User: My target is a TfoX N-terminal domain-containing protein from Bacteroidota, or possibly one domain of it.

Target sequence: MAYDEELAQRIREYLVEFPELDIVEKKMFRGLTFLVNEKMCIGASGNELMIRFAPLLHEKLCEQNGFRPMIAEGKEYKGYGYINPDYIKTNKQLTNWLDIALQFNKEITSQKKR

Starting minibinder, 93 residues: MSEADRDEAYRTLFEMAVPASVYDAEGYDRLGRKLERLVEKADNPDVRSRMRRTYRRYFGPVRRAVERGRDDALSRHLAFAEEFEAALEELEQ

Predicted starting complex, target first:
């Protein structure tokens, strides 16, 4: 299954507001990954949004409508999850999730500079 | 390879970026074994041979980079996935 090109475009339009970020898109599979400062940050897979976020938020976000943790071959990956398209219909909904991902990316990028 | 198996292989490659990013060597290996099983299901021996060769050539070094916590583990995975995808696309002509 490919990824939602409209979702991808909505993400791009928001990221324009952050010109200081080093953003690279990787279209490698039936998904699209936004690498921010060389780290996995945001993705589009099928019609779902994927985000990478602070692992300490994992249990809290699991309580949110529309969020599901990433589980692959029986392993749950704290700090990674998918958002159902019904919960990112408005730009406010979408950017709330994107901000969570960008905040974590900022944190892990600042730590590596040390 | 069936269309479904090919789609599953592509999805598996996408998901493998996650254990590569968090240095989960066991998770990376588990997904890699899934990918290898999908390759072995290919009916066409040329597809199976090419995909097996690609997997064997690139997977080990990436898995080791993940295990060692190397800064370039993710980029190594993305390069592996690129080679794997290119081989699949070439065979689908």
């Amino acid at each position: 299954m490919a990824y939602d090109e409209e979702l991808a475009q909505r993400i791009r339009e928001y990221l324009v507001e952050f010109p200081e970020l080093d953003i690279v898109e990787k279209k490698m599979f039936r998904g699209l990954t936004f690498l921010v400062n060389e780290k996995m940050c945001i993705g589009a897979s099928g019609n779902e949004l994927m985000i990478r976020f602070a692992p300490l938020l994992h249990e809290k976000l699991c309580e949110q409508n529309g969020f599901r943790p990433m589980i692959a071959e029986g392993k749950e990956y704290k700090g990674y999850g998918y958002i159902n398209p019904d919960y990112i219909k408005t730009n406010k909904q979408l950017t709330n999730w994107l901000d969570i991902a960008l905040q974590f990316n900022k944190e892990i990028t600042s730590q590596k500079k040390r | 390879m069936s269309e479904a198996d090919r789609d599953e292989a592509y999805r598996t490659l996408f998901e493998m970026a996650v254990p590569a990013s968090v240095y989960d060597a066991e998770g990376y290996d588990r997904l890699g074994r899934k990918l290898e099983r999908l390759v072995e299901k290919a009916d066409n021996p040329d597809v199976r041979s090419r995909m097996r060769r690609t997997y064997r050539r690139y997977f080990g070094p990436v898995r080791r980079a993940v295990e060692r916590g190397r800064d370039d583990a993710l980029s190594r995975h993305l390069a592996f996935a690129e080679e794997f995808e290119a081989a699949l696309e070439e065979l689908e002509q």

What does the site look like?

Model: The target's strands present a surface rich in methionine and tyrosine, including Met28, Met40, Met50 and Tyr80. Its loops add Phe29, Met70 and Tyr77, along with the charged Arg30, Glu73, Lys75 and Lys112. The binder lays helix 1 across this site, with further contacts from helices 2 and 4 and its loops. All structures and effects on binding here are a model's predictions about the interface, not measurements.

User: What happens if a round changes the binder's glutamate 15 to arginine, glutamate 82 to aspartate and glutamate 85 to glutamine?

Model: Predicted affinity is about the same, so the starting design remains the incumbent, the best so far, on which the next round builds. In helix 1, Arg15 lies against target Met70 as the glutamate does. In helix 4, Asp82 gains a salt bridge to target Lys26, while Gln85 loses target Met28 but preserves the hydrogen bond to the backbone of target Phe29. The gains and losses may offset each other.

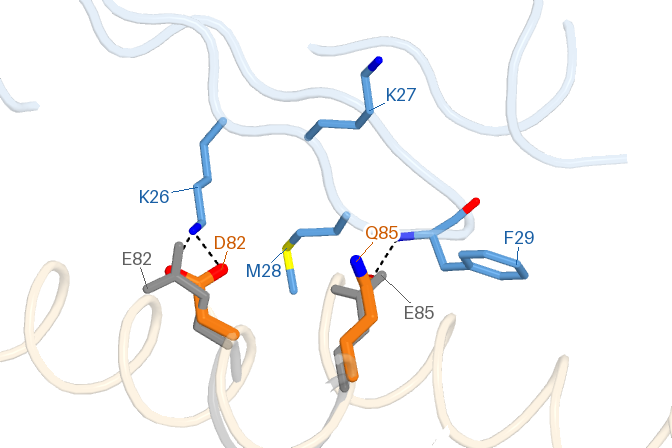
Glutamate 85 to glutamine and glutamate 82 to aspartate, with old side chains gray, new ones orange, and target residues, including Lys26 and Phe29, blue. In every panel, a dashed line is a polar contact in that particular model; the text goes by what most predictions agree on, which may be fewer bonds.

User: What about arginine 6 to phenylalanine?

Model: This mutation is predicted to destabilize the complex greatly and is dropped. Binder Arg6, in helix 1, has no lasting contact with the target, and the mutant cannot be placed reliably, so the contacts offer no explanation.

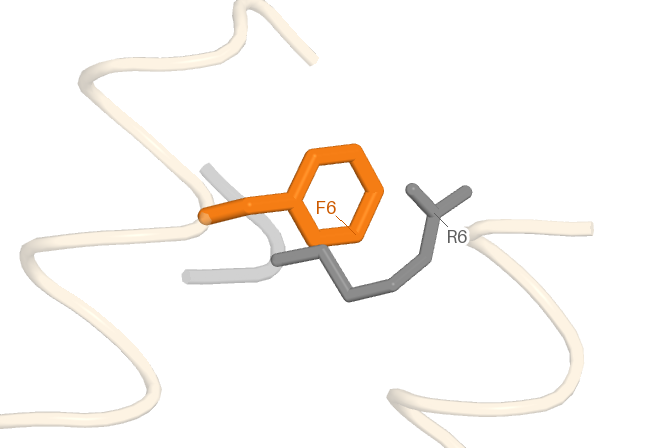
Arginine 6 to phenylalanine, with no target residue near enough to draw.

User: And glutamate 85 to lysine?

Model: Predicted affinity falls, so the glutamate stays. Binder Glu85 rests against target Met28 and Phe29 and hydrogen-bonds to the latter's backbone. Lysine retains only the packing against Phe29. Its side chain cannot accept a hydrogen bond, which may account for the loss.

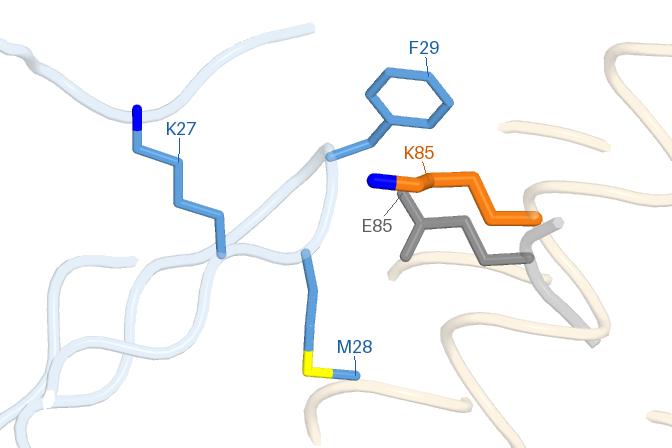
Glutamate 85 to lysine, beside target Lys27, Met28 and Phe29.

User: How does glycine 60 to proline fare?

Model: It is computed to be favorable, and Pro60 joins the incumbent. Neither residue at this helix 3 position has a steady target contact, though elsewhere binder Asp24 gains packing against target Lys75. Proline restricts the backbone where glycine leaves it flexible, so the effect may be indirect, through the binder's shape.

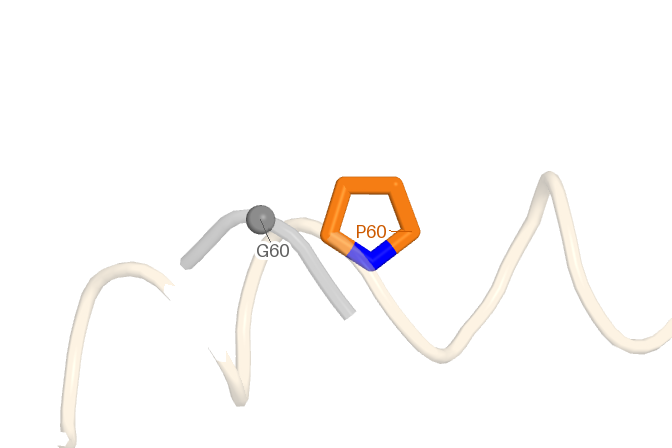
Glycine 60 to proline, with no target residue within drawing range.

User: What about tyrosine 10 to phenylalanine, valine 18 to isoleucine and tyrosine 23 to glycine?

Model: Together they are predicted to destabilize the complex, and none is kept. Positions 10 and 18 in helix 1 retain their partners, and loop position 23 has no steady partner either way. However, binder Phe14 trades target Met50 for Met28, and binder Ala17 loses target Met40. A bulkier isoleucine or a looser loop could be reseating the helix, but the mutations cannot be separated.

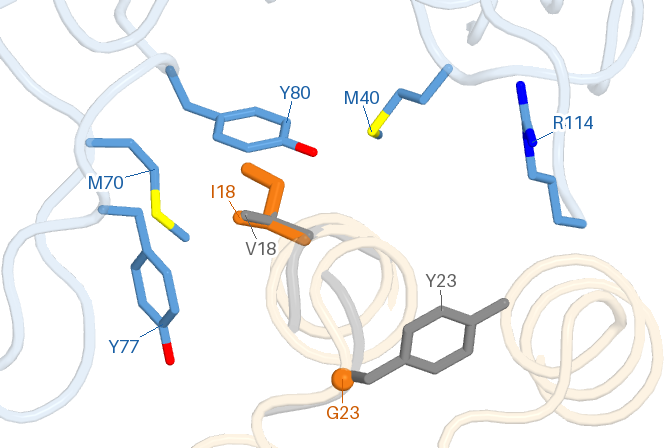
Valine 18 to isoleucine and tyrosine 23 to glycine, with target Met40, Met70, Tyr77 and Tyr80.

User: Suppose we change tyrosine 10 to histidine, phenylalanine 14 to tyrosine and glutamate 85 to leucine?

Model: Predicted affinity falls sharply, and the incumbent stands. Binder His10 keeps target Phe29 but loses Arg30. Binder Tyr14 gives up target Ser45 and Met50 for Met28, perhaps because its hydroxyl fits the old location poorly. Leucine at 85 loses all the glutamate's steady contacts, including a hydrogen bond that a hydrocarbon side chain cannot make. Any of these could contribute.

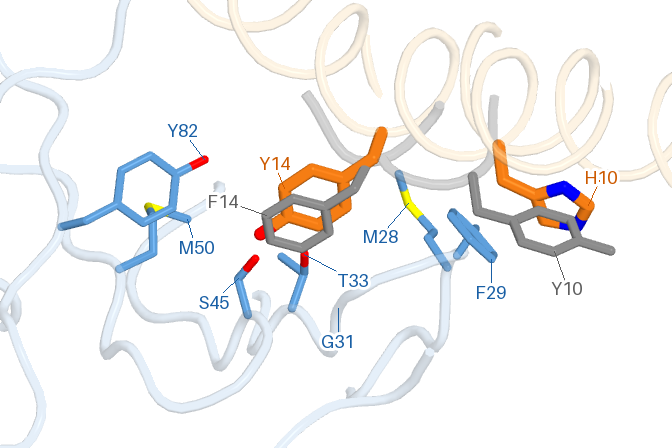
Phenylalanine 14 to tyrosine and tyrosine 10 to histidine, with target Met28, Phe29, Gly31, Ser45 and Met50.

User: How about proline 19 to isoleucine, leucine 31 to lysine and alanine 81 to leucine?

Model: The set is computed to be roughly neutral and is not adopted. Binder Ile19 still meets target Tyr77. In helix 2, Lys31 loses target Ala72 but adds a salt bridge to Glu73, and in helix 4, Leu81 rests on target Met28, which alanine only grazes. Elsewhere, helix 1 gains some contacts and sheds others, possibly evening out the result.

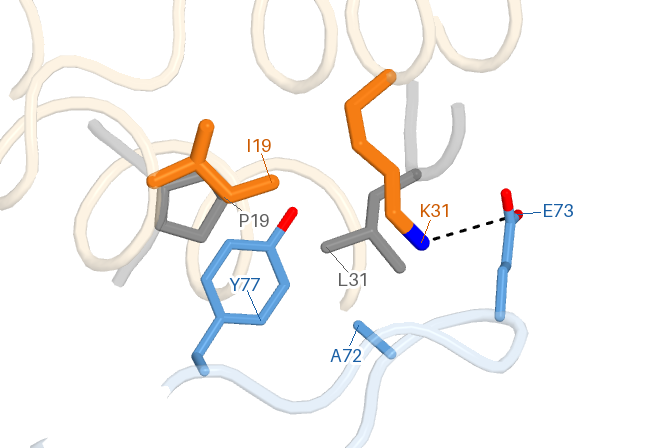
Leucine 31 to lysine and proline 19 to isoleucine, near target Ala72, Glu73 and Tyr77.

User: What comes of arginine 30 to leucine, glutamate 85 to aspartate and glutamate 89 to aspartate?

Model: This round is computed to be unfavorable, so it is discarded. Binder position 30, in helix 2, switches from target Glu73 to Lys75. In helix 4, both glutamates reach target Phe29, whereas Asp85 only brushes it and Asp89 has no steady contact. Aspartate has the same charge but is one carbon shorter, which suggests that reach matters here.

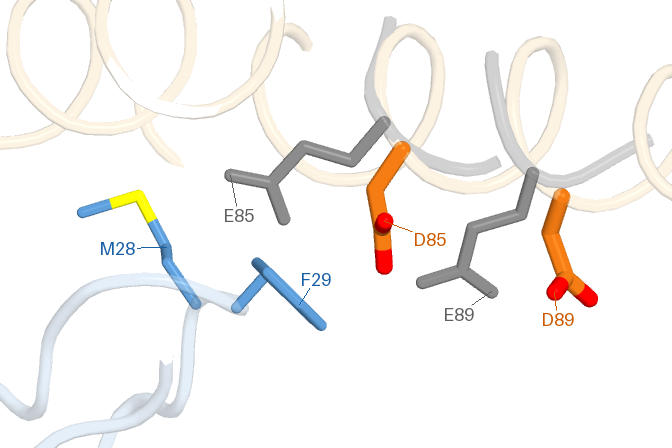
Glutamate 85 to aspartate and glutamate 89 to aspartate, with target Met28 and Phe29.

User: And leucine 13 to histidine, phenylalanine 14 to serine and aspartate 24 to leucine?

Model: They are predicted to destabilize the complex severely, leaving the incumbent in place. Binder Leu13 only grazes target Met28, but binder Phe14 sits against target Gly31, Ser45 and Met50, and binder Asp24 forms a salt bridge with target Lys75 and a hydrogen bond with Tyr77. The mutant's placement is too uncertain to read contacts from. Removing both an aromatic ring and a paired charge is a plausible cause.

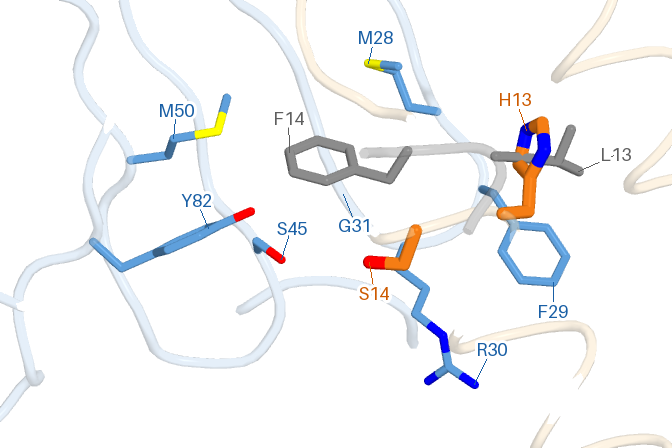
Phenylalanine 14 to serine and leucine 13 to histidine, with target Met28, Gly31, Ser45 and Met50.

User: What does leucine 74 to tyrosine do?

Model: Predicted affinity falls, and leucine is retained. Leu74, in binder helix 4, leans on target Met40. Tyrosine also reaches target Leu35, but binder Ala17 loses its own contact with Met40. The larger ring may crowd this patch despite adding a partner.

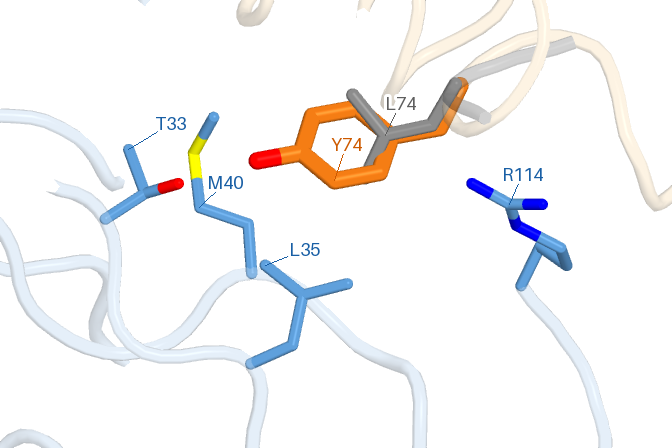
Leucine 74 to tyrosine, near target Thr33, Leu35 and Met40.

User: And leucine 74 to methionine?

Model: This is also computed to be unfavorable and is set aside. Methionine keeps the contact with target Met40, and binder Phe14 gains target Met28, as it does with tyrosine at 74. No lost contact explains the result, but leucine's compact, branched shape may fit better than either longer side chain.

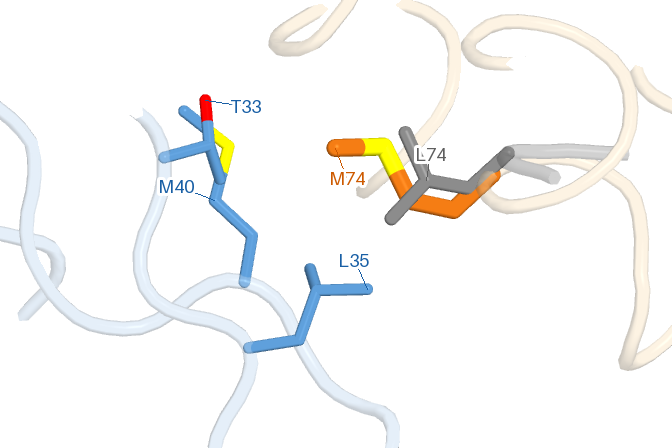
Leucine 74 to methionine, near target Thr33, Leu35 and Met40.

User: What about arginine 6 to phenylalanine, tyrosine 10 to histidine and proline 19 to alanine?

Model: Predicted affinity rises, and all three helix 1 mutations enter the incumbent. Binder His10 keeps tyrosine's packing against target Phe29 and Arg30 and adds a hydrogen bond to that arginine, which binder Phe6 just skims. Binder Ala19 still meets target Tyr77, and alanine generally suits a helix better than proline. Binder Leu13 and Phe14 both gain target Phe29, although Phe14 leaves target Gly31 and Ser45, binder Val18 leaves target Met40, and binder Glu8 approaches the like-charged target Glu73.

Phe6 and His10 each appear in an earlier, strongly unfavorable prediction, so their effects seem to depend on context. Removing the proline might let the helix settle differently, but no variant isolates that mutation.

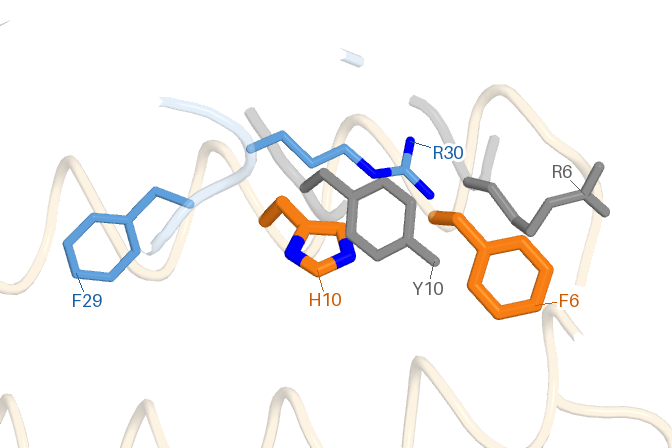
Tyrosine 10 to histidine and arginine 6 to phenylalanine, beside target Phe29 and Arg30.

User: How do lysine 34 to phenylalanine, leucine 78 to glutamate and alanine 81 to leucine fare?

Model: They are computed to be strongly unfavorable and are not carried forward. In helix 2, Phe34 touches target Glu73 but cannot form lysine's salt bridge. In helix 4, Glu78 exchanges leucine's packing against target Met28 and Phe29 for a salt bridge to Lys26, while Leu81 stays on target Phe29. The binder shifts, and its Phe14 loses target Phe29 and Met40. The new charge pair apparently cannot make up for these losses.

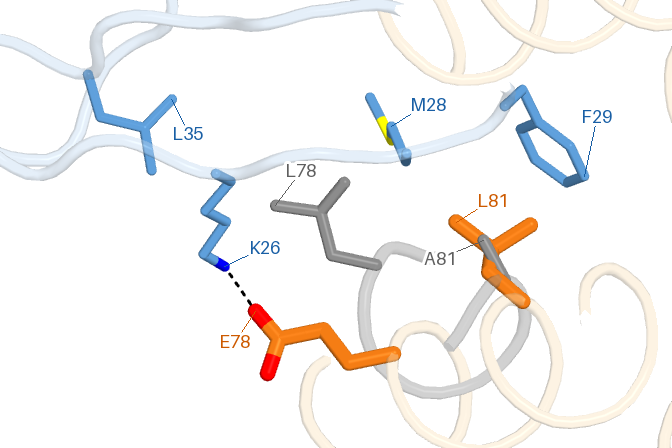
Leucine 78 to glutamate and alanine 81 to leucine, with target Lys26, Met28 and Phe29.

User: What happens with alanine 19 to proline, aspartate 71 to histidine and leucine 74 to glutamine?

Model: Predicted affinity falls steeply, so the incumbent holds. Binder position 19 loses target Tyr77, loop position 71 loses its salt bridge to target Lys112, and the polar Gln74 scarcely reaches target Met40. Each mutation erodes a different contact, so the cost cannot be assigned to just one.

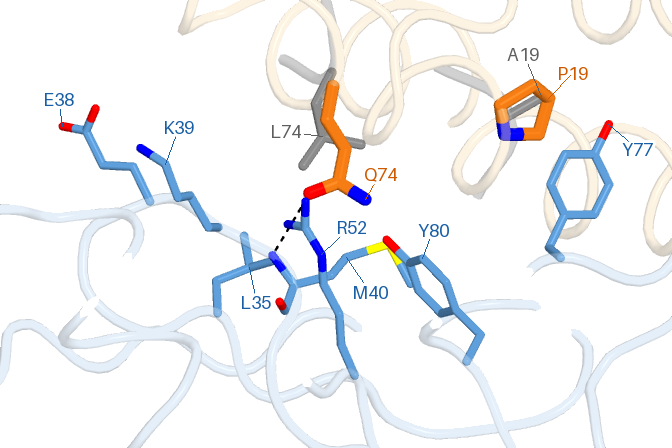
Leucine 74 to glutamine and alanine 19 to proline, with target Leu35, Met40, Tyr77 and Tyr80.

User: And leucine 13 to histidine, valine 22 to leucine and glutamate 85 to glycine?

Model: The combination is predicted to destabilize the complex and is dropped. In helix 1, His13 stays against target Phe29, and Leu22 extends from target Tyr77 to touch Tyr80 too. Binder Gly85 loses the hydrogen bond and most of the packing with target Phe29, and glycine may also loosen helix 4. Elsewhere, binder Asp7 loses its salt bridge to target Arg30.

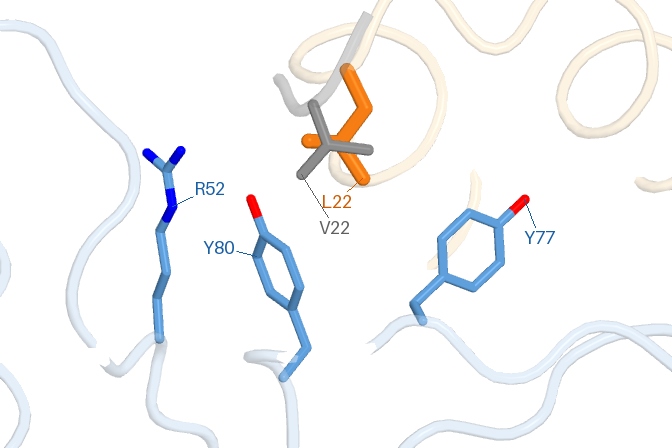
Valine 22 to leucine, near target Arg52, Tyr77 and Tyr80.

User: What about leucine 13 to tryptophan, valine 22 to phenylalanine and glutamate 85 to isoleucine?

Model: Predicted affinity falls a long way, and none is kept. Binder Trp13 retains target Phe29, and binder Phe22 adds target Tyr80 to Tyr77. Isoleucine at 85 touches target Phe29 without the hydrogen bond, while binder Phe14 and Ala17 lose that ring altogether. The added bulk may hold neighboring side chains away from the target.

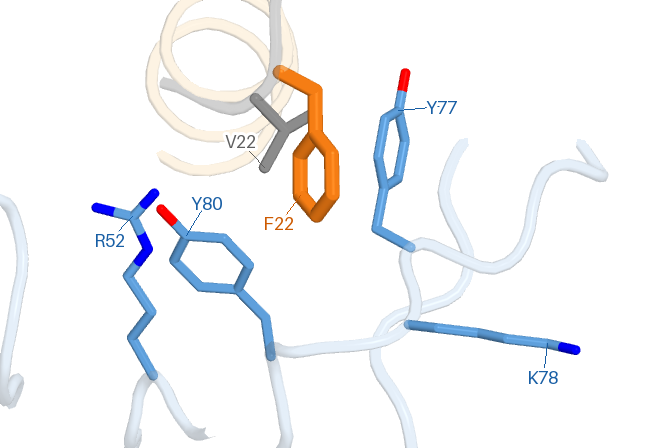
Valine 22 to phenylalanine, near target Arg52, Tyr77 and Tyr80.

User: How about arginine 30 to leucine, leucine 74 to valine and glutamate 85 to lysine?

Model: This round is computed to be highly unfavorable, and the incumbent is unchanged. Binder Leu30 loses arginine's faint contacts with target Glu73 and Lys75, while binder Val74 still meets target Met40. Lysine at 85 again lacks the backbone hydrogen bond, and binder Leu13, Phe14 and Ala17 all lose target Phe29. Given its earlier result alone, the lysine probably contributes.

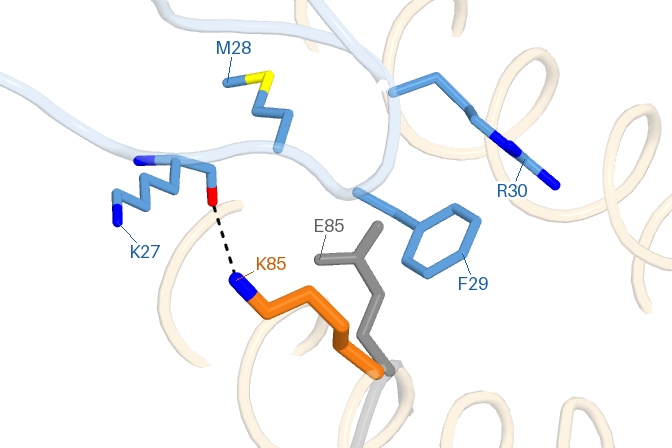
Glutamate 85 to lysine, with target Met28, Phe29 and Arg30.

User: Which design comes out best overall?

Model: The incumbent from round 12, whose predicted affinity is far above the start's and whose interface is modelled with confidence. It carries glycine 60 to proline, arginine 6 to phenylalanine, tyrosine 10 to histidine and proline 19 to alanine.

Final sequence: MSEADFDEAHRTLFEMAVAASVYDAEGYDRLGRKLERLVEKADNPDVRSRMRRTYRRYFPPVRRAVERGRDDALSRHLAFAEEFEAALEELEQ

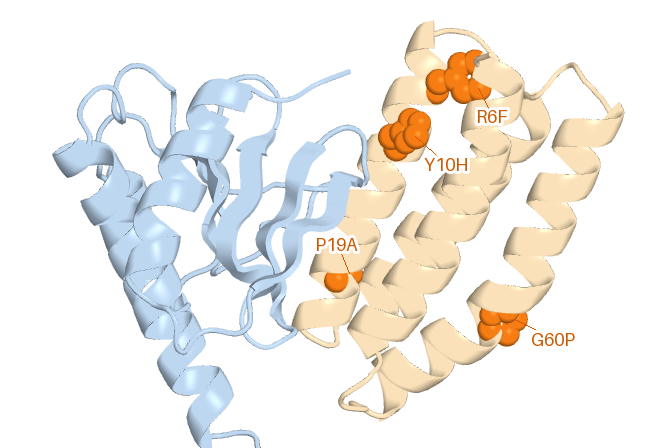
The whole final complex, with the target pale blue, the binder pale orange and side chains that differ from the start as orange spheres.

User: So what does this target want from a binder?

Model: The predictions favor surrounding target Phe29 with nonpolar side chains from two helices: binder Leu13, Phe14, Ala17, Leu78 and Ala81. Binder position 85 appears to need the length and hydrogen-bond acceptor to reach that residue's backbone. Glutamate supplies both, and glutamine is tolerated in one combination. The target's methionine and tyrosine surface is covered by an aromatic ring at binder position 14 and the modestly sized Val18, Ala19, Val22 and Leu74.

Around this core, the favored design pairs charges: binder Glu3, Asp7 and Glu92 with target Arg30, binder Asp24 with target Lys75, binder Lys34 with target Glu73, and binder Asp71 with target Lys112. Binder His10 adds a hydrogen bond to target Arg30 in the company of Phe6 and Ala19, and binder Pro60 seems to help indirectly.

The predictions argue against lysine at binder position 85 and tyrosine or methionine at 74. With less certainty, since the mutations come in groups, they also disfavor short or nonpolar residues at 85, polar replacements at 14, 74 and 78, bulky rings at 13 and 22, and removing the charges at 24, 34 and 71.